# Mutating a nanobody against an immunity protein 63 domain

The target is an immunity protein 63 domain-containing protein from Bacteroidota, possibly just one domain of it: MNLLTTLQQYTSQIMDDPLLSGGQQEQKMIQVFDLCHFIDVYDHSLEIVDYKHKICVVKDRGVRKGIYFCDLIYNTRYCFDKWFYRRENITTTRNQLKIKELWFVSVVESLLSDDLTDSRAFVQKNGVKNLYDQIFYFNFSQSIIKKIN

The starting binder is a nanobody (VHH): QVQLQESGGGLVQAGGSLRLSCAASGRTDGILIMGWFRQAPGKEREFVAAISRYRRSTKYVDSVKGRFTISRDNSKNTVYLEMNSLKPEDTAVYYCGAGTGFGILRFSPSTVAYWGQGTQVTVSS

Backbone model:
């Protein structure tokens, strides 16, 4: 799949959606941009299924997986919403989206280091390892992805 | 299929300010990074500043840090370069460039997909 063509299609859909406010459009644009960049760095074989929910859905060799992007630098509303750190909500989301795995991606923008300290602290504080199957550090500026163990 | 139109250049005294604009038109959905380059007479085109279309990431060449600020208005497909504390060595033709890559650190003259025609900035002493 051509990621630029995919991004172009989704950008048009977001901007043309009459139900979205300008702020909602911007947030969804960031989400689809993060998703496309993550795929470009991590694994080109991931197929985008749904970018419109707070949790994106991809297919990984036929397996549906959810991806939640958490932006620690800009304190986005989604990252600090306690809803995403409650087991009952995660269980409901897995069933509704028909996903086998749920990934947490901690997004940072830094030109200086690949320091995982803030991402690890956030993951520990919020019990992310108990709720999500894979946990990533994603340095967007450096195009670096690392697993958080 | 993408056109970039620069504006805002001109003649200014040292210490003065200018604001450059670059409006993108055409099939702009694939443009992920926009920025500014400059070329002085007899020199190669050099990077000045860049901004990510969808995130707040910016990059500047060291010689303009603290003096120049890049910003964007996605509703108008336009990027701006606020140039303050201008020096004679800032004199150049300023070019808008647009790229299709995701990473801002790799934005350079060789990765620019679309160029504008340039706008002259002249800083007199």
């Amino acid at each position: 799949m051509n990621l630029l063509t995919t991004l172009q299609q989704y950008t048009s859909q977001i901007m043309d959606d009459p139900l979205l406010s300008g702020g909602q459009q911007e947030q969804k644009m960031i989400q689809v941009f993060d998703l496309c960049h993550f795929i470009d760095v991590y694994d080109h074989s991931l197929e985008i299924v749904d970018y419109k929910h707070k949790i994106c859905v991809v297919k990984d060799r036929g397996v549906r997986k959810g991806i939640y992007f958490c932006d620690l630098i800009y304190n986005t509303r989604y990252c600090f919403d306690k809803w995403f750190y409650r087991r009952e909500n995660i269980t409901t989301t897995r069933n509704q989206l028909k996903i086998k795995e749920l990934w947490f991606v901690s997004v940072v923008e830094s030109l200086l280091s690949d320091d995982l300290t803030d991402s690890r602290a956030f993951v520990q504080k919020n019990g992310v390892k108990n709720l999500y199957d894979q946990i990533f550090y994603f340095n967007f500026s450096q195009s670096i992805i690392k697993k958080i163990n | 299929q993408v056109q970039l139109q620069e504006s805002g250049g001109g003649l200014v005294q040292a210490g003065g300010s200018l604001r450059l604009s670059c409006a993108a038109s055409g099939r702009t959905d694939g443009i992920l990074i926009m920025g500014w380059f400059r070329q002085a007479p007899g020199k190669e085109r050099e990077f000045v500043a860049a901004i990510s279309r969808y995130r707040r990431s910016t990059k500047y060449v060291d010689s303009v840090k603290g003096r120049f600020t890049i910003s964007r208005d996605n509703s108008k497909n336009t990027v701006y370069l606020e140039m303050n504390s201008l020096k004679p060595e800032d004199t150049a033709v300023y070019y808008c460039g647009a790229g299709t890559g995701f990473g801002i650190l790799r934005f350079s003259p060789s990765t620019v997909a679309y160029w504008g025609q340039g706008t002259q900035v002249t800083v007199s002493s």

The target site combines a helical surface, including Leu4, Leu7, Gln8, Phe33, Asp34, His37 and Asp40, with strand and loop residues such as Asp71, Glu109 and Phe140 to Ser143. Numbering runs sequentially along each chain and follows no antibody scheme. Every structure and outcome described here comes from computational prediction, not measurement.

Each design mutates the binding loops (CDRs) of the baseline, the best nanobody so far.

## CDR1, CDR2 and their surroundings

The first design has histidine in place of Asp29 in CDR1 and tyrosine in place of Thr100 in CDR3. The starting nanobody cannot be placed reliably on the target, so neither old residue has known contacts. The calculation disfavors the pair. Placement stays uncertain, leaving no structural explanation, and both mutations are dropped.

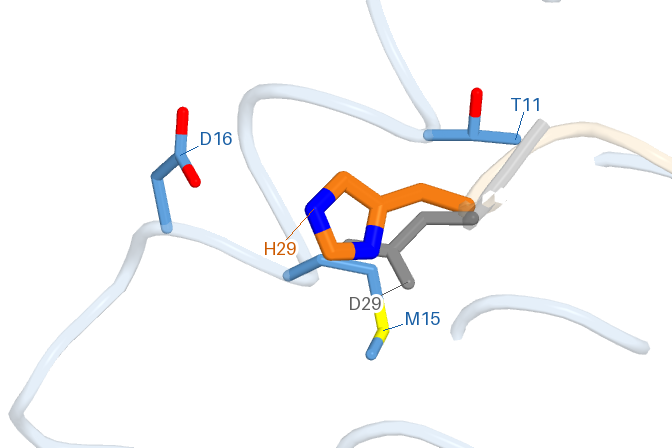
Histidine (orange) in place of Asp29 (gray), with target Thr11, Met15 and Asp16 (blue) and the old binder laid onto the new pose. Each close-up shows one of several predicted models, with close polar atoms joined by dashes; the text follows the consensus of the predictions, so the two can differ.

Next come leucine in place of Arg55 and serine in place of Thr58, both in CDR2 and without assigned partners. This is a poorer predicted binder, and the baseline stands. The loop gives up a positive charge and a methyl group, but without a dependable pose neither loss can be blamed.

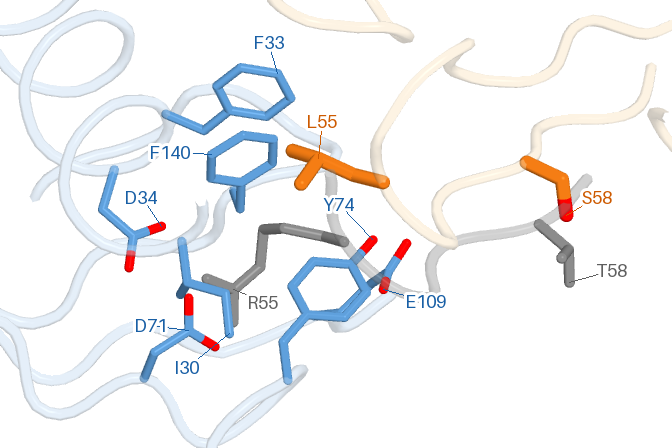
Leucine in place of Arg55 and serine in place of Thr58, with target Phe33, Asp34, Asp71 and Glu109.

Another CDR2 design puts threonine in place of Ser52 and glycine in place of Arg56, whose contacts are likewise unknown. The mutations are predicted to be tolerated, with no real gain, and are not kept. The pose remains unresolved, though the result hints that the arginine side chain contributes little at this stage.

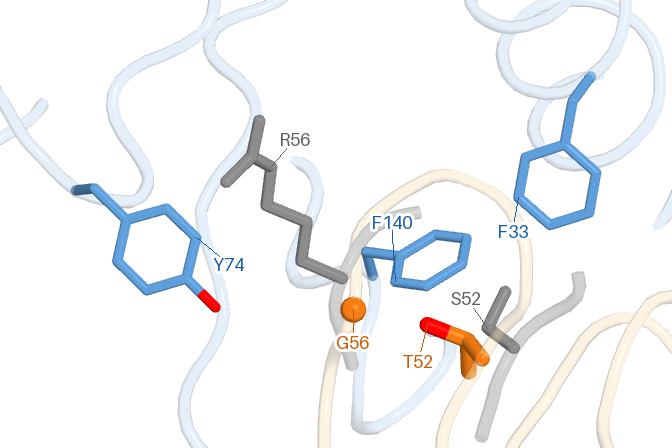
Glycine in place of Arg56 and threonine in place of Ser52, with target Phe33, Tyr74 and Phe140.

Histidine in place of Leu32 in CDR1 is then paired with methionine in place of Arg55, again with no earlier contacts to go by. The design is expected to be a weaker binder and is set aside. Its placement is also uncertain. Both replacements of Arg55 so far remove its charge, but each comes with another mutation that could be responsible.

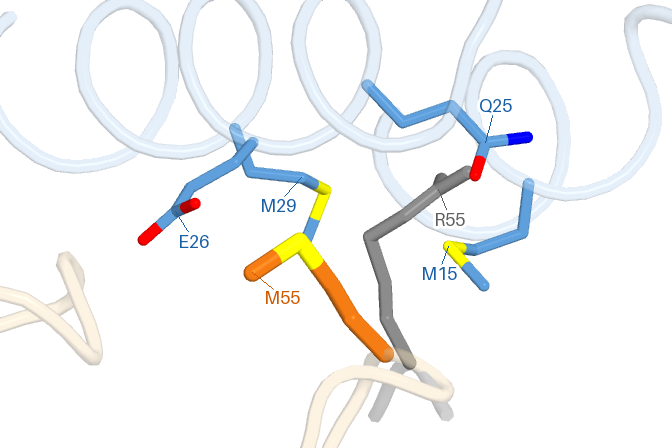
Methionine in place of Arg55, with target Met15, Gln25, Glu26 and Met29 and the old binder laid onto the new pose.

The following design makes two conservative mutations in the still unplaced nanobody: asparagine in place of Asp29 and, in CDR2, threonine in place of Ser57. It is favored by the calculation and becomes the baseline.

Contacts can now be read. Asn29 rests against target Gln8 and hydrogen-bonds to its backbone and to target Ser12. Thr57 hydrogen-bonds to target Glu109 and Ser141, also engages Glu109 through its own backbone, and lies against target Leu111. An amide can donate a hydrogen bond to a backbone carbonyl, which charged aspartate cannot, while threonine adds a methyl group without losing the hydroxyl. Either may help settle the pose.

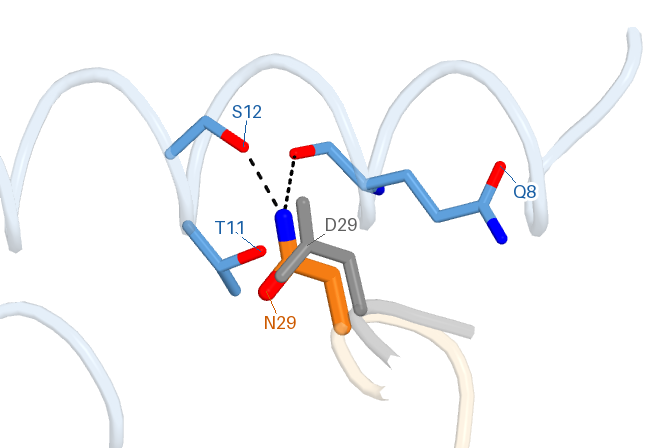
Asparagine in place of Asp29, with target Gln8, Thr11 and Ser12.

## Around target Phe33 and the neighboring loops

In CDR2, Ser52 only grazes target Phe33 and Phe140, while Tyr54 lies against target Met29 and Phe33. With aspartate in place of both Ser52 and Tyr54, the modelled interface deteriorates sharply, and the design is discarded. The nanobody no longer has a reliable placement. A likely reason is that an aromatic contact is lost while charged groups, which are costly to remove from water, arrive at a nonpolar patch.

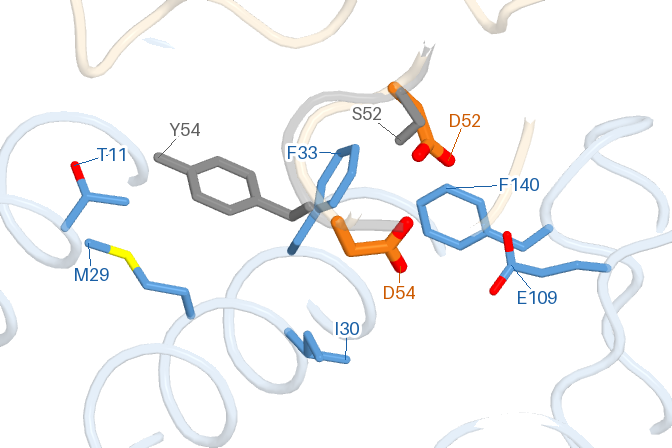
Aspartate in place of Tyr54 and Ser52, laid onto the earlier pose, with target Met29, Phe33 and Phe140.

In CDR3, the next design has valine in place of Ile104, which brushes target Leu111 and Ser141, and leucine in place of Arg106, which just reaches target Asp40 and Ser143. The pair is predicted to be damaging and is not retained. Neither new residue keeps a consistent contact with the target. Even marginal contacts may count, and arginine may suit the nearby acid better than leucine does.

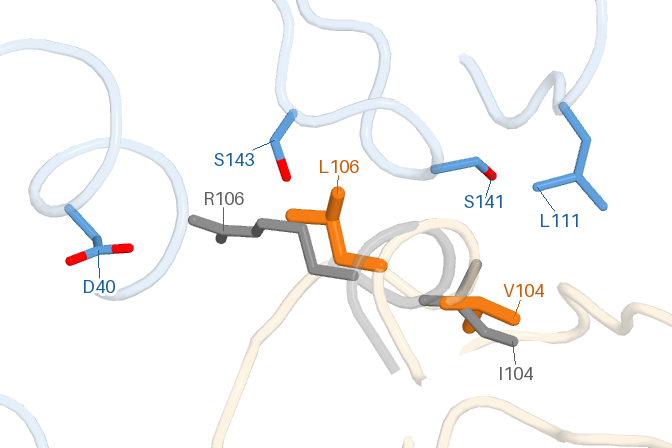
Valine in place of Ile104 and leucine in place of Arg106, with target Asp40, Leu111, Ser141 and Ser143.

Glycine in place of Arg55 is now combined with tyrosine in place of Thr58. Arg55 lies against target Phe33, Glu109 and Phe140 and forms salt bridges with target Asp34, Asp71 and Glu109, whereas Thr58 merely skims target Leu111. The calculation strongly disfavors this design, so the baseline holds. No trustworthy pose emerges. Glycine can neither pack against the rings nor pair with the acids, which is the likelier cause, although the bulky tyrosine could contribute.

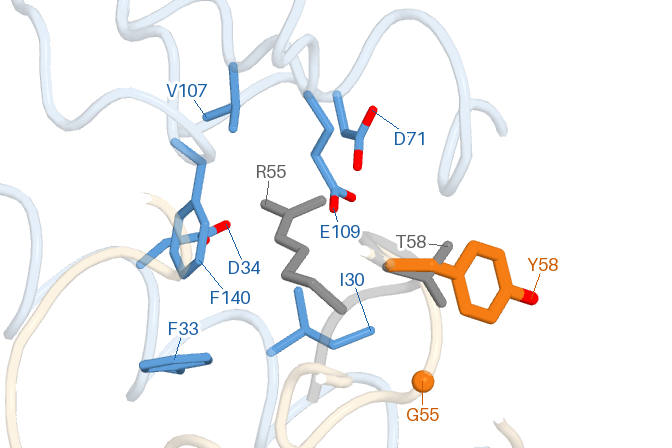
Glycine in place of Arg55 and tyrosine in place of Thr58, laid onto the earlier pose, with target Asp34, Asp71, Glu109 and Phe140.

## The target's helices and the loops facing them

The next mutations are tyrosine in place of Asn29, the partner of target Gln8 and Ser12, and glutamine in place of Gly103, a CDR3 residue in faint contact with target Ser143. The result is a better predicted binder, and both are carried forward. Tyr29 lies along target Thr11, Ser12 and Met15 and hydrogen-bonds to target Asp16, while Gln103 rests on target Ser143. Both larger side chains probably cover surface that was out of reach, and their contributions cannot be separated.

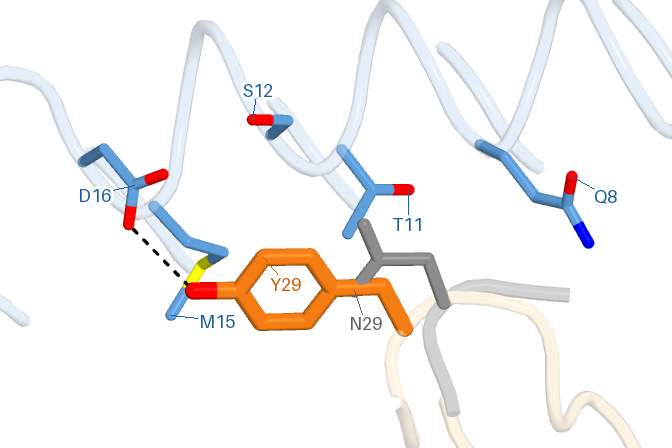
Tyrosine in place of Asn29, with target Gln8, Thr11, Ser12, Met15 and Asp16.

Tryptophan in place of Arg56 comes with valine in place of Phe102. Arg56 contacts target Tyr74 and hydrogen-bonds through its backbone to target Glu109. Phe102, in CDR3, sits among target Leu7, Phe33, Cys36, His37 and Asp40. This design is expected to be a much weaker binder and is rejected. Its pose is unreliable. Valine is probably too small for the space the ring fills, and the earlier tolerance of glycine at position 56 does not rule out a problem with tryptophan.

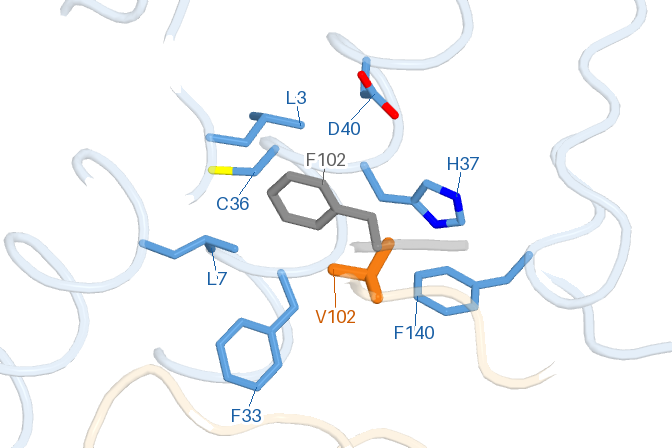
Valine in place of Phe102, with target Leu7, Phe33, Cys36, His37 and Asp40.

Another design has tyrosine in place of Phe102, in that same pocket, and histidine in place of Tyr29, which contacts target Thr11, Ser12, Met15 and Asp16. The modelled interface deteriorates, and neither mutation stays. Tyr102 keeps the same neighbors, while His29 retains target Thr11 and Met15 but loses Ser12 and the hydrogen bond to Asp16. The shorter reach of histidine may explain the decline, as may the cost of burying the new hydroxyl at position 102.

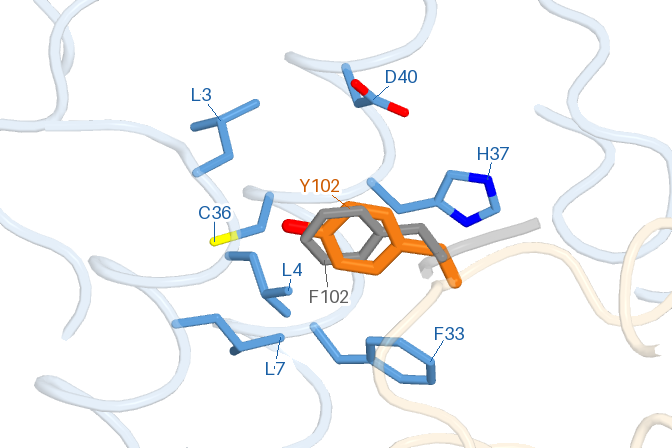
Tyrosine in place of Phe102, with target Leu4, Leu7, Phe33, Cys36, His37 and Asp40.

Serine in place of Arg55, which bridges to the target's acidic cluster, is paired with aspartate in place of Thr100, which rests on target Leu4. The combination is predicted to be severely damaging and is dropped. The nanobody's position becomes uncertain again. Serine cannot replace the salt bridges, and aspartate probably suits a leucine neighbor poorly. Every design lacking Arg55 has fared worse, though none isolates it.

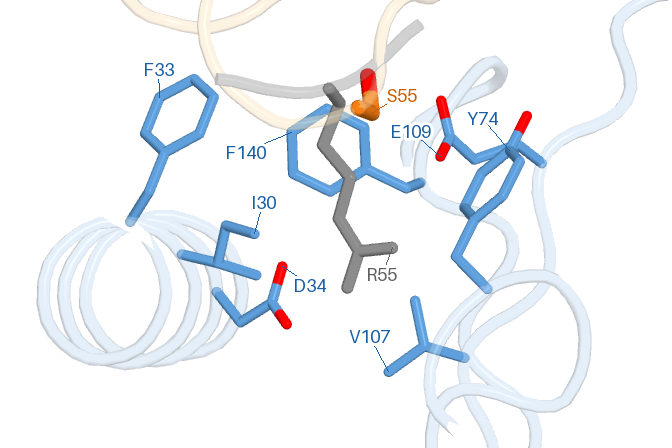
Serine in place of Arg55, laid onto the earlier pose, with target Phe33, Asp34, Glu109 and Phe140.

## From target Met29 to the rim of the site

The next design has phenylalanine in place of Tyr54, which lies on target Met29 and Phe33, and asparagine in place of Thr58, at the edge of target Leu111. It is disfavored by the calculation, leaving the baseline unchanged. The new residues have the same partners as the old, so the contacts do not explain the result.

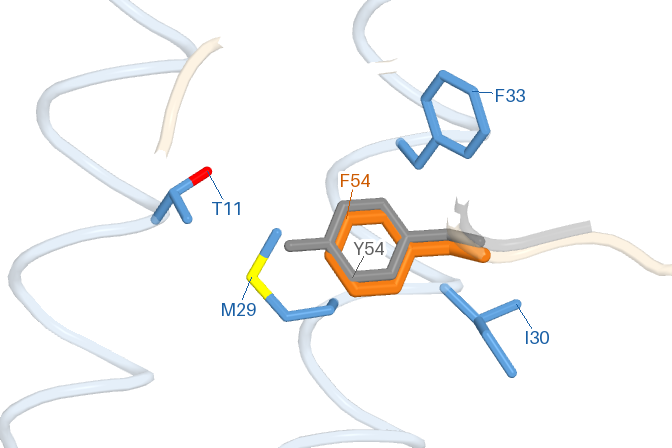
Phenylalanine in place of Tyr54, with target Thr11, Met29, Ile30 and Phe33.

Leucine in place of Tyr29 is then combined with isoleucine in place of Thr57. Besides packing, Tyr29 hydrogen-bonds to target Asp16, and Thr57 to target Glu109 and Ser141. This is a far poorer predicted binder and is not kept. It cannot be placed with confidence. Neither new side chain can form hydrogen bonds, which suggests that nonpolar contact alone is insufficient at one or both positions.

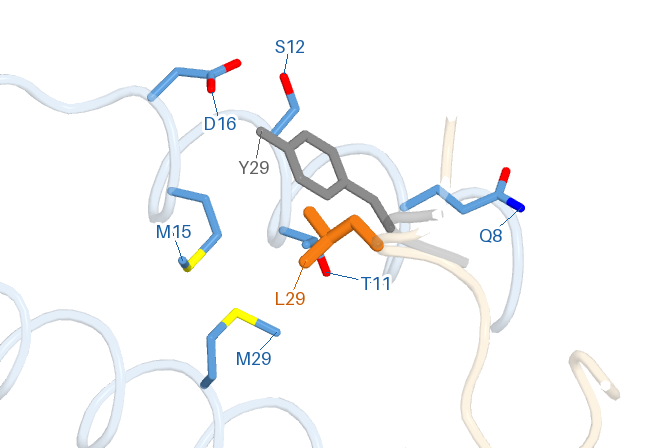
Leucine in place of Tyr29, laid onto the earlier pose, with target Thr11, Ser12, Met15 and Asp16.

Aspartate in place of Gly30 in CDR1 accompanies valine in place of Leu105 in CDR3. Gly30 scarcely meets target Gln8, and Leu105 lies against target Leu111 and Gln142. The modelled interface improves greatly, making this the baseline.

Asp30 packs against target Gln8 and hydrogen-bonds to it, while Val105 keeps only the contact with target Gln142. Elsewhere, Gln103 gains target Val41, Tyr29 loses target Ser12, and Arg55 gives up its packing and salt bridge with target Glu109. The new hydrogen bond may anchor CDR1, or the smaller valine may let CDR3 settle differently. A design can therefore be favored even while losing a salt bridge.

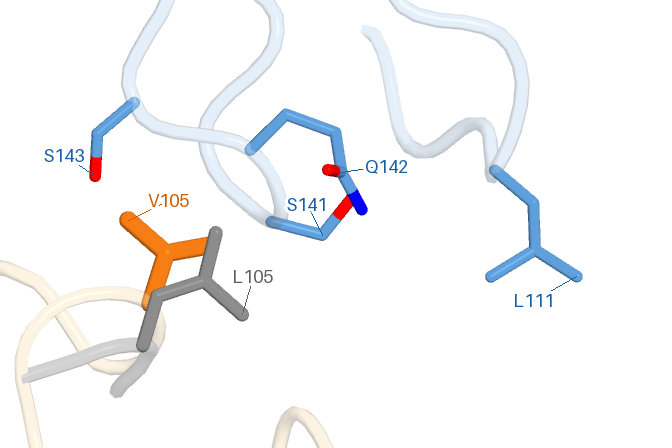
Valine in place of Leu105, with target Leu111, Ser141, Gln142 and Ser143.

Methionine in place of Leu32, which contacts target Leu7, is paired with phenylalanine in place of Tyr54, still on target Met29 and Phe33. The calculation heavily disfavors the pair, and both are dropped. Met32 keeps target Leu7 and adds Phe33, and Phe54 keeps the tyrosine's partners, so no lost contact accounts for this. Both designs with Phe54 fare worse, hinting that the hydroxyl matters, and flexible methionine may carry a further cost.

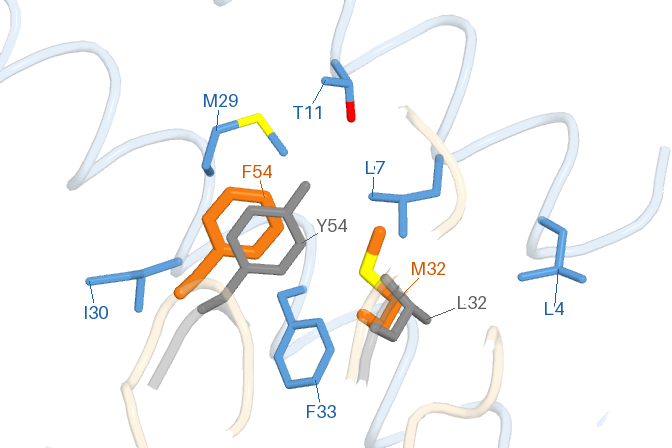
Phenylalanine in place of Tyr54 and methionine in place of Leu32, with target Leu7, Met29 and Phe33.

## The whole interface

The best design overall carries Tyr29, Asp30, Thr57, Gln103 and Val105 and is expected to be a much stronger binder than the start: QVQLQESGGGLVQAGGSLRLSCAASGRTYDILIMGWFRQAPGKEREFVAAISRYRRTTKYVDSVKGRFTISRDNSKNTVYLEMNSLKPEDTAVYYCGAGTGFQIVRFSPSTVAYWGQGTQVTVSS

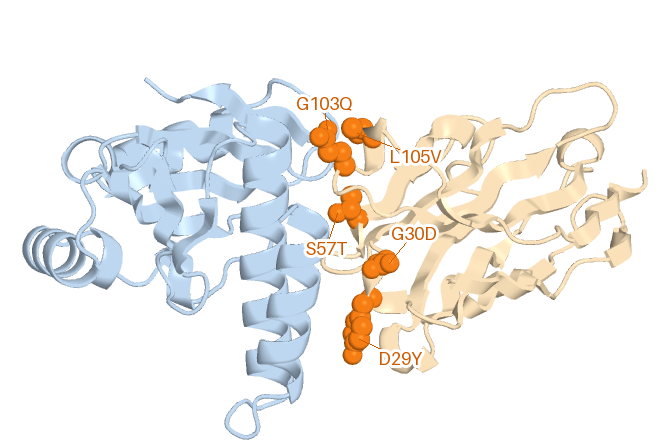
The final complex, with the target pale blue, the nanobody pale orange and the side chains that differ from the start as orange spheres.

In this confidently modelled complex, the predictions favor a nonpolar core against the target's helices. Phe102 nestles among target Leu3, Leu4, Leu7, Phe33, Cys36, His37 and Asp40, and its backbone hydrogen-bonds to His37. Tyr54 covers target Met29 and Phe33, Leu32 meets target Leu7, and Thr100 meets target Leu4. Beside this core, a long, positive side chain appears best at position 55, where arginine lies against target Ile30 and Phe140 and pairs with target Asp34 and Asp71.

Around the rim, the predictions favor mostly side chains that can both pack and hydrogen-bond. Asp30 bonds to target Gln8, and Gln103 bonds to target Asp40 while touching Val41 and Ser143. In the final model, Tyr29 rests on target Thr11 and Thr57 on target Phe140 and Ser141, while the compact, nonpolar Val105 meets target Gln142.

Because the mutations come in pairs, each single-position preference is an inference. With that limit, the predictions favor keeping Arg55, Tyr54 and Phe102, and avoiding acids at nanobody positions 52, 54 and 100, shorter side chains at 104 and 106, and purely nonpolar ones at 29 and 57.